Scientist: The target is a maltose acetyltransferase domain-containing protein from Bacillales: MLTEKEKMLQGAMYNPSDVQLAHDRMISKLMTRRYNNLLEDEVNARCKLIKEIFGTTGEHIHVEANIRVDYGYNIHVGENFYSNHDLTILDGASVTIGDNWMIAPGVKIGNNVVIASGAVVTKDIPDNAVVAGIPATVIRQIK

The starting nanobody, numbered sequentially like the target, is: EVQLVESGGGVVQPGGSLRLSCVASRIDFRKLLMAWYRQTPGNQRDWLATIGPLGFEYYADSVKGRFTVSRDNAKNTVYLQMNSLRPEDTALYYCRDVKGGYWGQGTLVTVSS

Predicted starting complex, target first:
Amino acid sequence: MLTEKEKMLQGAMYNPSDVQLAHDRMISKLMTRRYNNLLEDEVNARCKLIKEIFGTTGEHIHVEANIRVDYGYNIHVGENFYSNHDLTILDGASVTIGDNWMIAPGVKIGNNVVIASGAVVTKDIPDNAVVAGIPATVIRQIK
Amino acid sequence: EVQLVESGGGVVQPGGSLRLSCVASRIDFRKLLMAWYRQTPGNQRDWLATIGPLGFEYYADSVKGRFTVSRDNAKNTVYLQMNSLRPEDTALYYCRDVKGGYWGQGTLVTVSS
Repeated sequence: MLTEKEKMLQGAMYNPSDVQLAHDRMISKLMTRRYNNLLEDEVNARCKLIKEIFGTTGEHIHVEANIRVDYGYNIHVGENFYSNHDLTILDGASVTIGDNWMIAPGVKIGNNVVIASGAVVTKDIPDNAVVAGIPATVIRQIK
Repeated sequence: EVQLVESGGGVVQPGGSLRLSCVASRIDFRKLLMAWYRQTPGNQRDWLATIGPLGFEYYADSVKGRFTVSRDNAKNTVYLQMNSLRPEDTALYYCRDVKGGYWGQGTLVTVSS
């Protein structure tokens, strides 16, 4: 029988009130709180911590504070990921982002989203979307 | 298949210390987010501490200052140093691969005179 975490990781319906998942979100919030409280000159720590928060990243990554995520480990970004301030990613399901990416300040990204390589995201992205282009627009819905 | 094996539990007097170990196998330990939990009969597992692959540490308020989590990537091992032990620390202690969701079998710590 699959645990709720296993269901989530497989893209199935799951109960977000599960005790294990709630603990995972609590740990993620502790990690992001530390990230958001790093001092401006703690550049090395910032780079290391974002790589611990996200599920996968490329070598070169820059994310301005403040960041908000649900789990963190469902977020998969490519190489040269850049985000301006106040990024929100609701990664209750997988969020996959291609290479050479740029996000405007204050953008909120829903769950079950794919952002194509080279996209420039200037507006919020709804759940269950594939977005592409400059500026990025929804080009397909994910079922 | 990922295996996590805890050890180092035992019987200790109040005020004493123990060091728990958890060895991970069949997985790239260097990338793991590792945590310690404990459980008493009839209760849910309580989170105690977490350590990231790059060494960032997080603690529950109930153990902050008494417990220290650490890791040795060369030995694929995470540790929990428990100092100033109290009878209420008596529990079955588990390590966990947080991102993968795997648990060890647990090691029993008994704090009694």

Colleague: Every structure and binding effect here is computed rather than measured.

Scientist: What do L33F in CDR1 and L54R in CDR2 do?

Colleague: Predicted binding is essentially unchanged, so the parent stays. Phe33 rests against the target's Met31 and Glu52, and Arg54 reaches target Lys51, but binder Arg96 loses its salt bridge to target Asp24. Gains and losses may cancel.

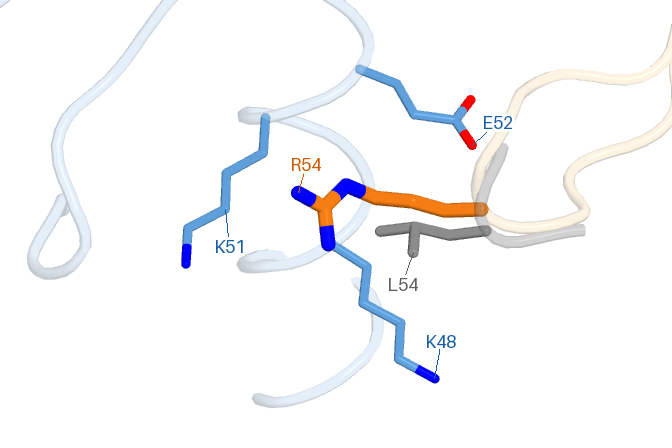
L54R beside target Lys48, Lys51 and Glu52, with the old side chain gray, the new one orange and target residues blue. These views use one predicted model apiece and draw its polar contacts as dashes; the text goes by what most predictions agree on, which may be fewer bonds.

Scientist: And F56R in CDR2 with V98R in CDR3?

Colleague: That design is a far poorer predicted binder, with no reliable placement. In the parent, Phe56 lies against target Arg34, Ala45, Lys48, Leu49 and Glu52, while Val98's backbone hydrogen-bonds to target Lys5. Either arginine might be repelled by these basic neighbors.

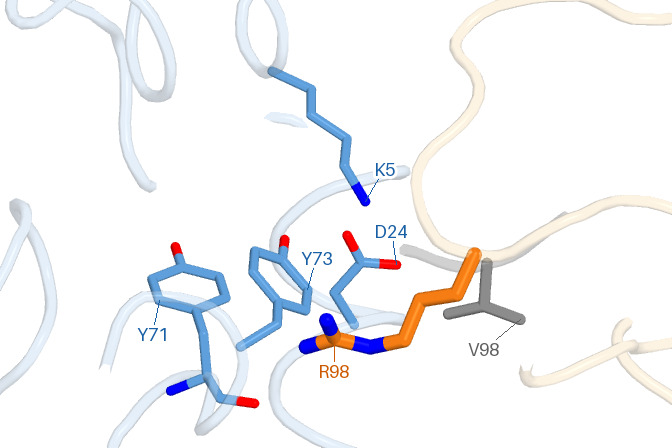
V98R overlaid on the parent's pose, near target Lys5, Asp24 and Tyr73.

Scientist: What about R96Y in CDR3?

Colleague: Predicted binding is improved, and this becomes the parent. Arg96 pairs with target Asp24 but sits near the positive Lys5. Tyrosine gives up the salt bridge, keeps contact with target Gln20 and hydrogen-bonds to Lys5. Replacing repulsion with a bond probably explains the gain.

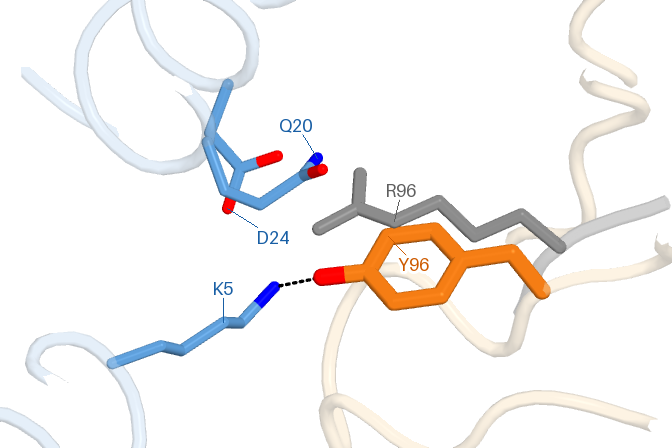
R96Y with target Lys5, Gln20 and Asp24.

Scientist: How do G52R and F56Y fare in CDR2?

Colleague: They are computed to be strongly unfavorable, leaving no trustworthy pose. Binder Gly52 only grazes target Glu52, and there may be no room for arginine. A hydroxyl could also suit Phe56's partly nonpolar site poorly, but the effects cannot be separated.

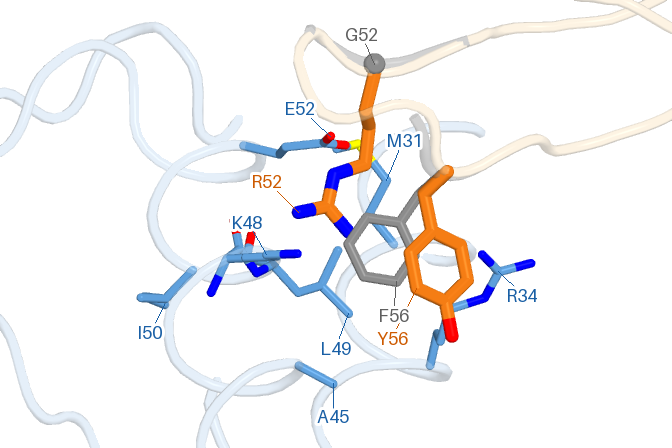
F56Y and G52R overlaid on the parent's pose, near target Arg34, Leu49 and Glu52.

Scientist: And G52S with E57I, in the same loop?

Colleague: The pair underperforms in silico. Ser52 gains a hydrogen bond to target Glu52, but binder Gly55 and Phe56 lose their contacts with that glutamate. Ile57 also lacks Glu57's backbone bond to target Arg34. The losses seem to outweigh the new bond.

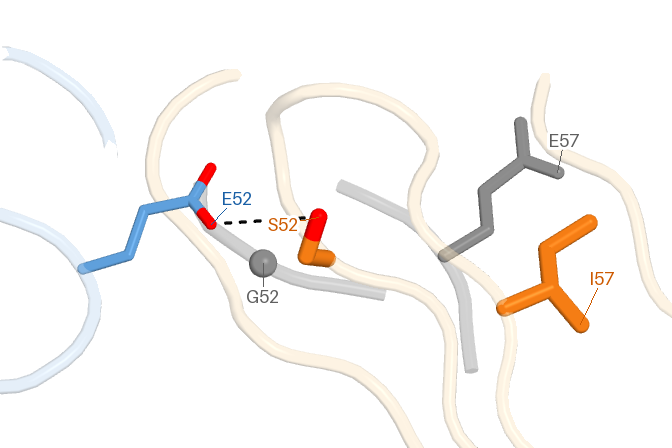
E57I and G52S with target Glu52.

Scientist: Suppose P53H in CDR2 comes with the reversal Y96R?

Colleague: Predicted binding is reduced. His53 adds a backbone bond to target Glu52, while Arg96 regains both the salt bridge to target Asp24 and its closeness to Lys5. The earlier single substitution makes arginine the likelier cause.

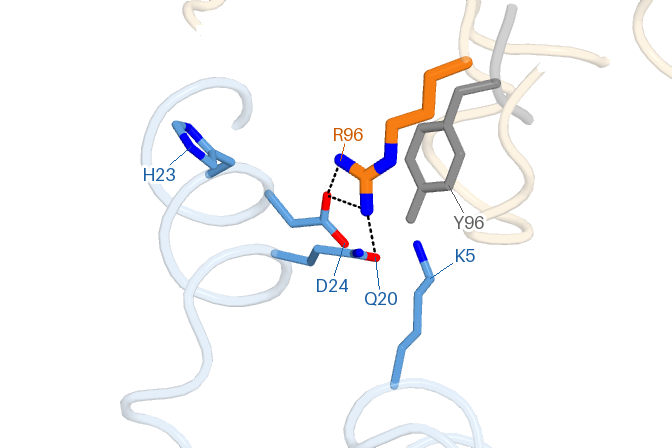
Y96R among target Lys5, Gln20, His23 and Asp24.

Scientist: What does G52N do alone?

Colleague: It sharply reduces predicted binding, and no dependable complex emerges. Since glycine hardly touches the target, its value probably lies in its small size or the backbone shapes it allows.

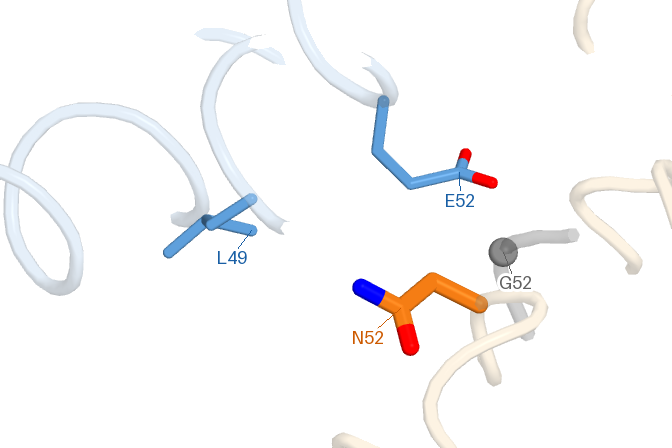
G52N near target Leu49 and Glu52.

Scientist: How about Y58F in CDR2?

Colleague: It makes a poorer predicted binder. Both rings lie against the target's helical Leu30, Met31 and Arg34, so the contacts don't explain why the hydroxyl matters.

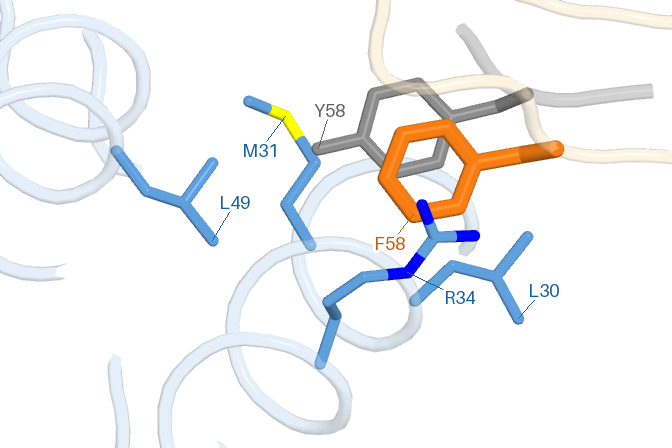
Y58F with target Leu30, Met31, Arg34 and Leu49.

Scientist: And G52H with K99M in CDR3?

Colleague: The design underperforms badly in silico and cannot be placed with confidence. Methionine cannot make Lys99's side-chain hydrogen bond to the backbone of target Phe54, though replacing binder Gly52 might be enough by itself.

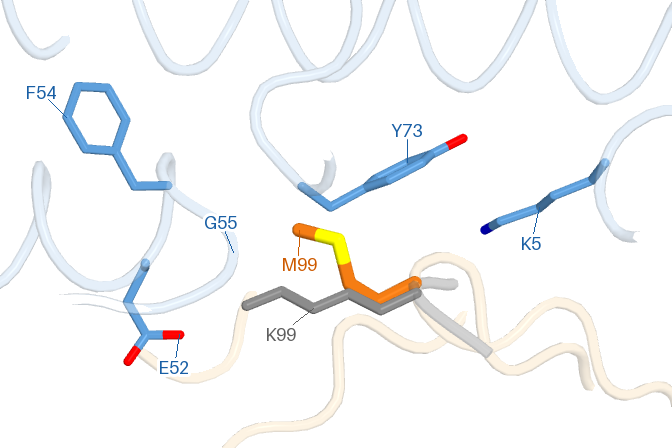
K99M near target Glu52, Phe54 and Tyr73.

Scientist: What happens with T50S in CDR2?

Colleague: Predicted binding is about the same, and the parent is kept. Both residues only brush target Ile27, so threonine's methyl appears to add little here.

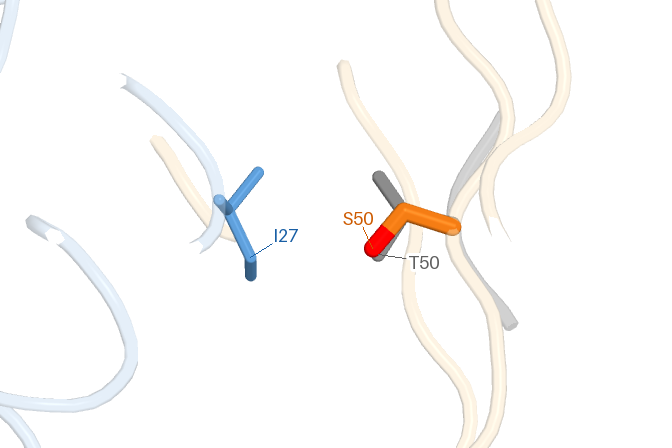
T50S beside target Ile27.

Scientist: What about L54S with K99R?

Colleague: This design outperforms the parent in silico and replaces it. Ser54 keeps the backbone bond to target Glu52 and adds a side-chain bond. Where Lys99 bonds only to target Phe54, Arg99 reaches the backbones of Lys51, Glu52 and Phe54. Arginine plausibly suits the exposed carbonyls at this helix end, but either substitution could supply the gain.

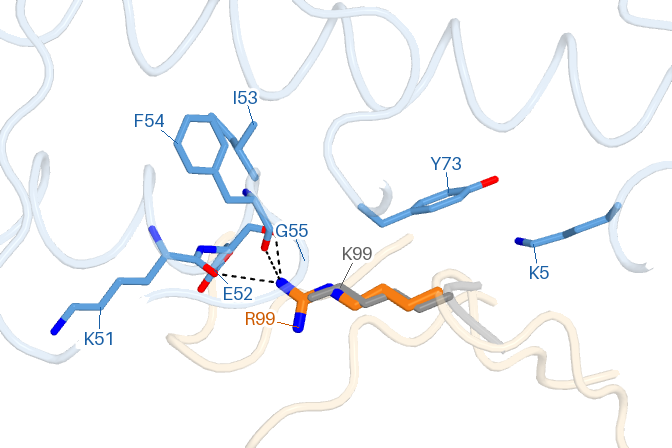
K99R with target Lys51, Glu52, Phe54 and Tyr73.

Scientist: How does G101Q in CDR3 fare?

Colleague: It is computed to be unfavorable. Glutamine presses against target Lys5, which glycine merely skims, while binder Tyr96 loses its hold on target Lys5 and Gln20. The added bulk may displace that tyrosine.

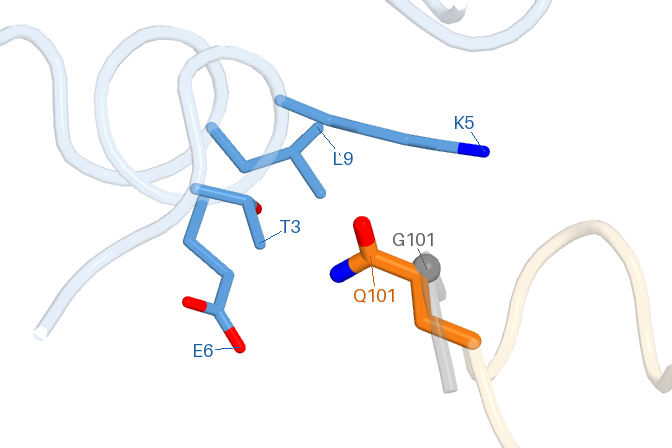
G101Q near target Thr3, Lys5, Glu6 and Leu9.

Scientist: And F56I?

Colleague: Predicted binding is reduced. Phe56 spans target Arg34, Ala45 and Leu49, whereas isoleucine keeps only Arg34. The broad ring is probably needed to cover this nonpolar patch.

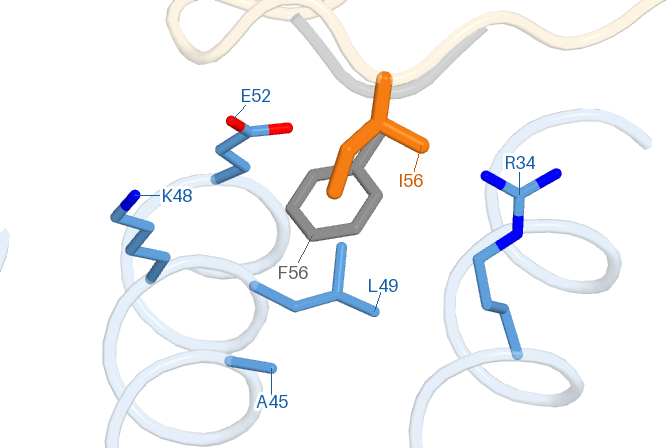
F56I with target Arg34, Ala45 and Leu49.

Scientist: What do P53R and V98K do together?

Colleague: They give a much poorer predicted binder. Both keep their old partners, Arg53 adds backbone-mediated bonds with target Lys51 and Glu52, and Lys98 reaches target Asp24, Ile27, Ser28 and Tyr73. Binder Arg99 loses Tyr73, but the contacts hardly explain so large a drop. Extra positive charge near target lysines might contribute.

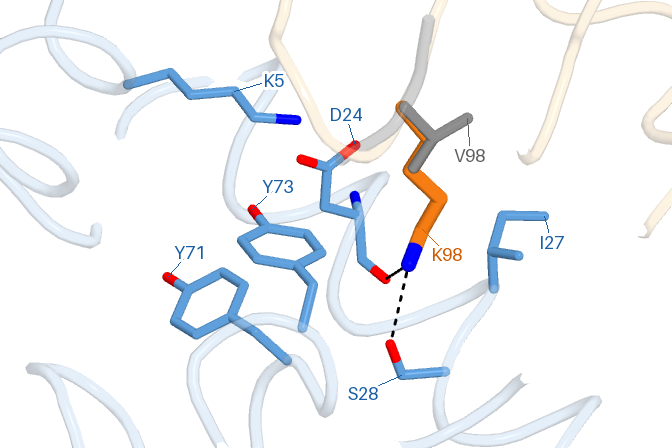
V98K among target Lys5, Asp24, Ile27, Ser28 and Tyr73.

Scientist: And L33G with G101L?

Colleague: That combination underperforms in silico. Gly33 gives up leucine's contact with target Met31. Leu101 gains packing on target Lys5 and Leu9, but binder Trp103 leaves target Gln20, and Arg99 leaves target Tyr73. Either lost packing or crowding could be responsible.

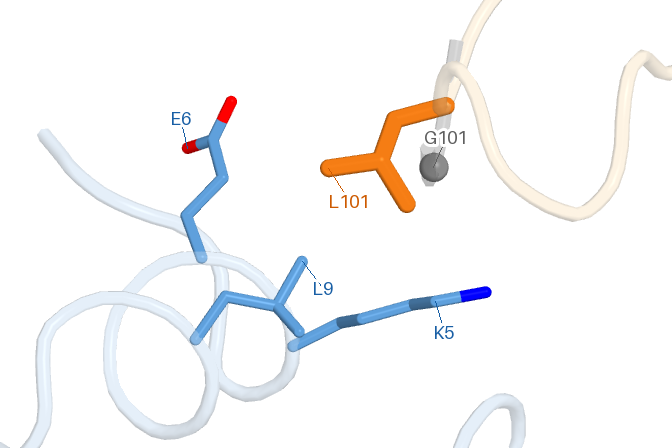
G101L beside target Lys5, Glu6 and Leu9.

Scientist: How about P53N with E57D?

Colleague: The pair is computed to be favorable and is carried forward. Asn53 trades proline's packing on target Glu52 for a backbone hydrogen bond, while Asp57 keeps the backbone bond to target Arg34. Binder Leu33 and Ser54 gain packing, suggesting a closer fit. Histidine and arginine at 53 make that Glu52 bond in poorer designs, so it guarantees nothing, and neither substitution earns sole credit.

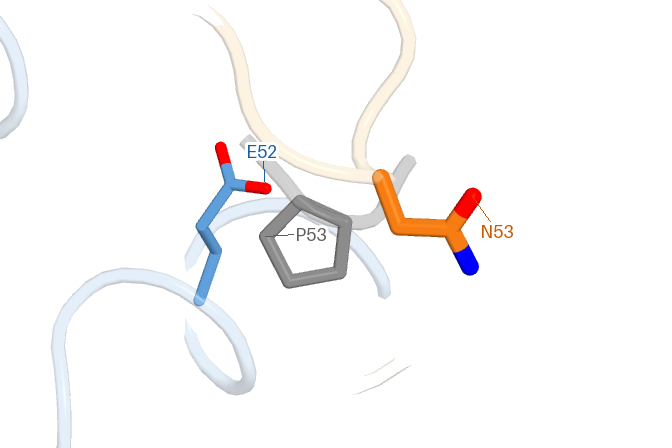
P53N beside target Glu52.

Scientist: What about T50S with R99Q?

Colleague: Predicted binding is reduced. Gln99 still touches target Tyr73 but loses arginine's bonds to the target backbone, and Ser50 eases away from target Ile27. Because T50S is neutral in an earlier parent, R99Q is the likelier cause.

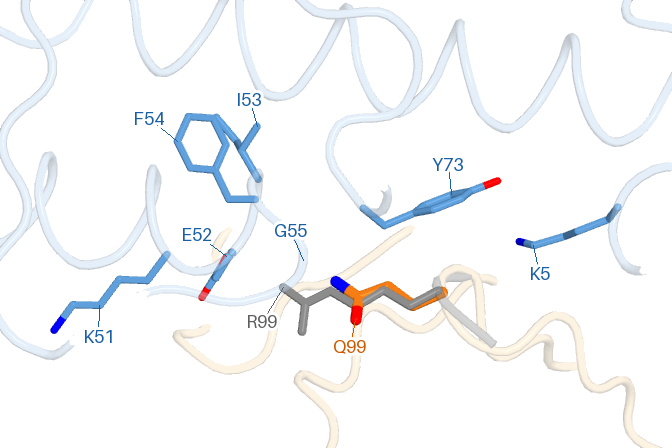
R99Q with target Lys51, Glu52, Phe54 and Tyr73.

Scientist: Which design is best overall?

Colleague: The one carrying P53N, L54S, E57D, R96Y and K99R. It is a far better predicted binder than the start, with moderate confidence in its modelled interface: EVQLVESGGGVVQPGGSLRLSCVASRIDFRKLLMAWYRQTPGNQRDWLATIGNSGFDYYADSVKGRFTVSRDNAKNTVYLQMNSLRPEDTALYYCYDVRGGYWGQGTLVTVSS

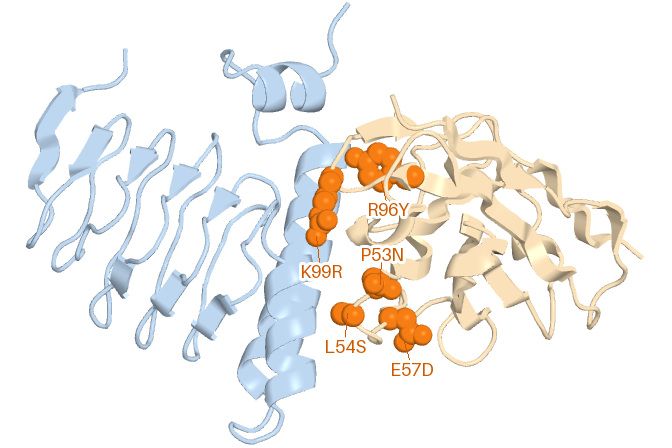
The final complex, with the target pale blue, the binder pale orange and side chains that differ from the start as orange spheres.

Scientist: So what does this target want from a binder?

Colleague: The predictions favor aromatic cover for its helices: binder Trp47 on target Met26, Ile27 and Leu30, Tyr58 on target Leu30, Met31 and Arg34, and Phe56 over target Ala45 and Leu49. Around these they favor hydrogen bonds, with a neutral Tyr96 beside target Lys5 and Arg99 reaching the target backbone at Lys51, Glu52 and Phe54. Small polar Asn53 and Ser54 engage target Glu52, and Asp57 holds target Arg34, although these three and Arg99 are supported only by paired substitutions.

They also favor keeping glycine at binder positions 52 and 101. What they disfavor is losing the ring at 56 or the hydroxyl at 58, and placing positive charge at 96, or possibly 98, near the target's Lys5.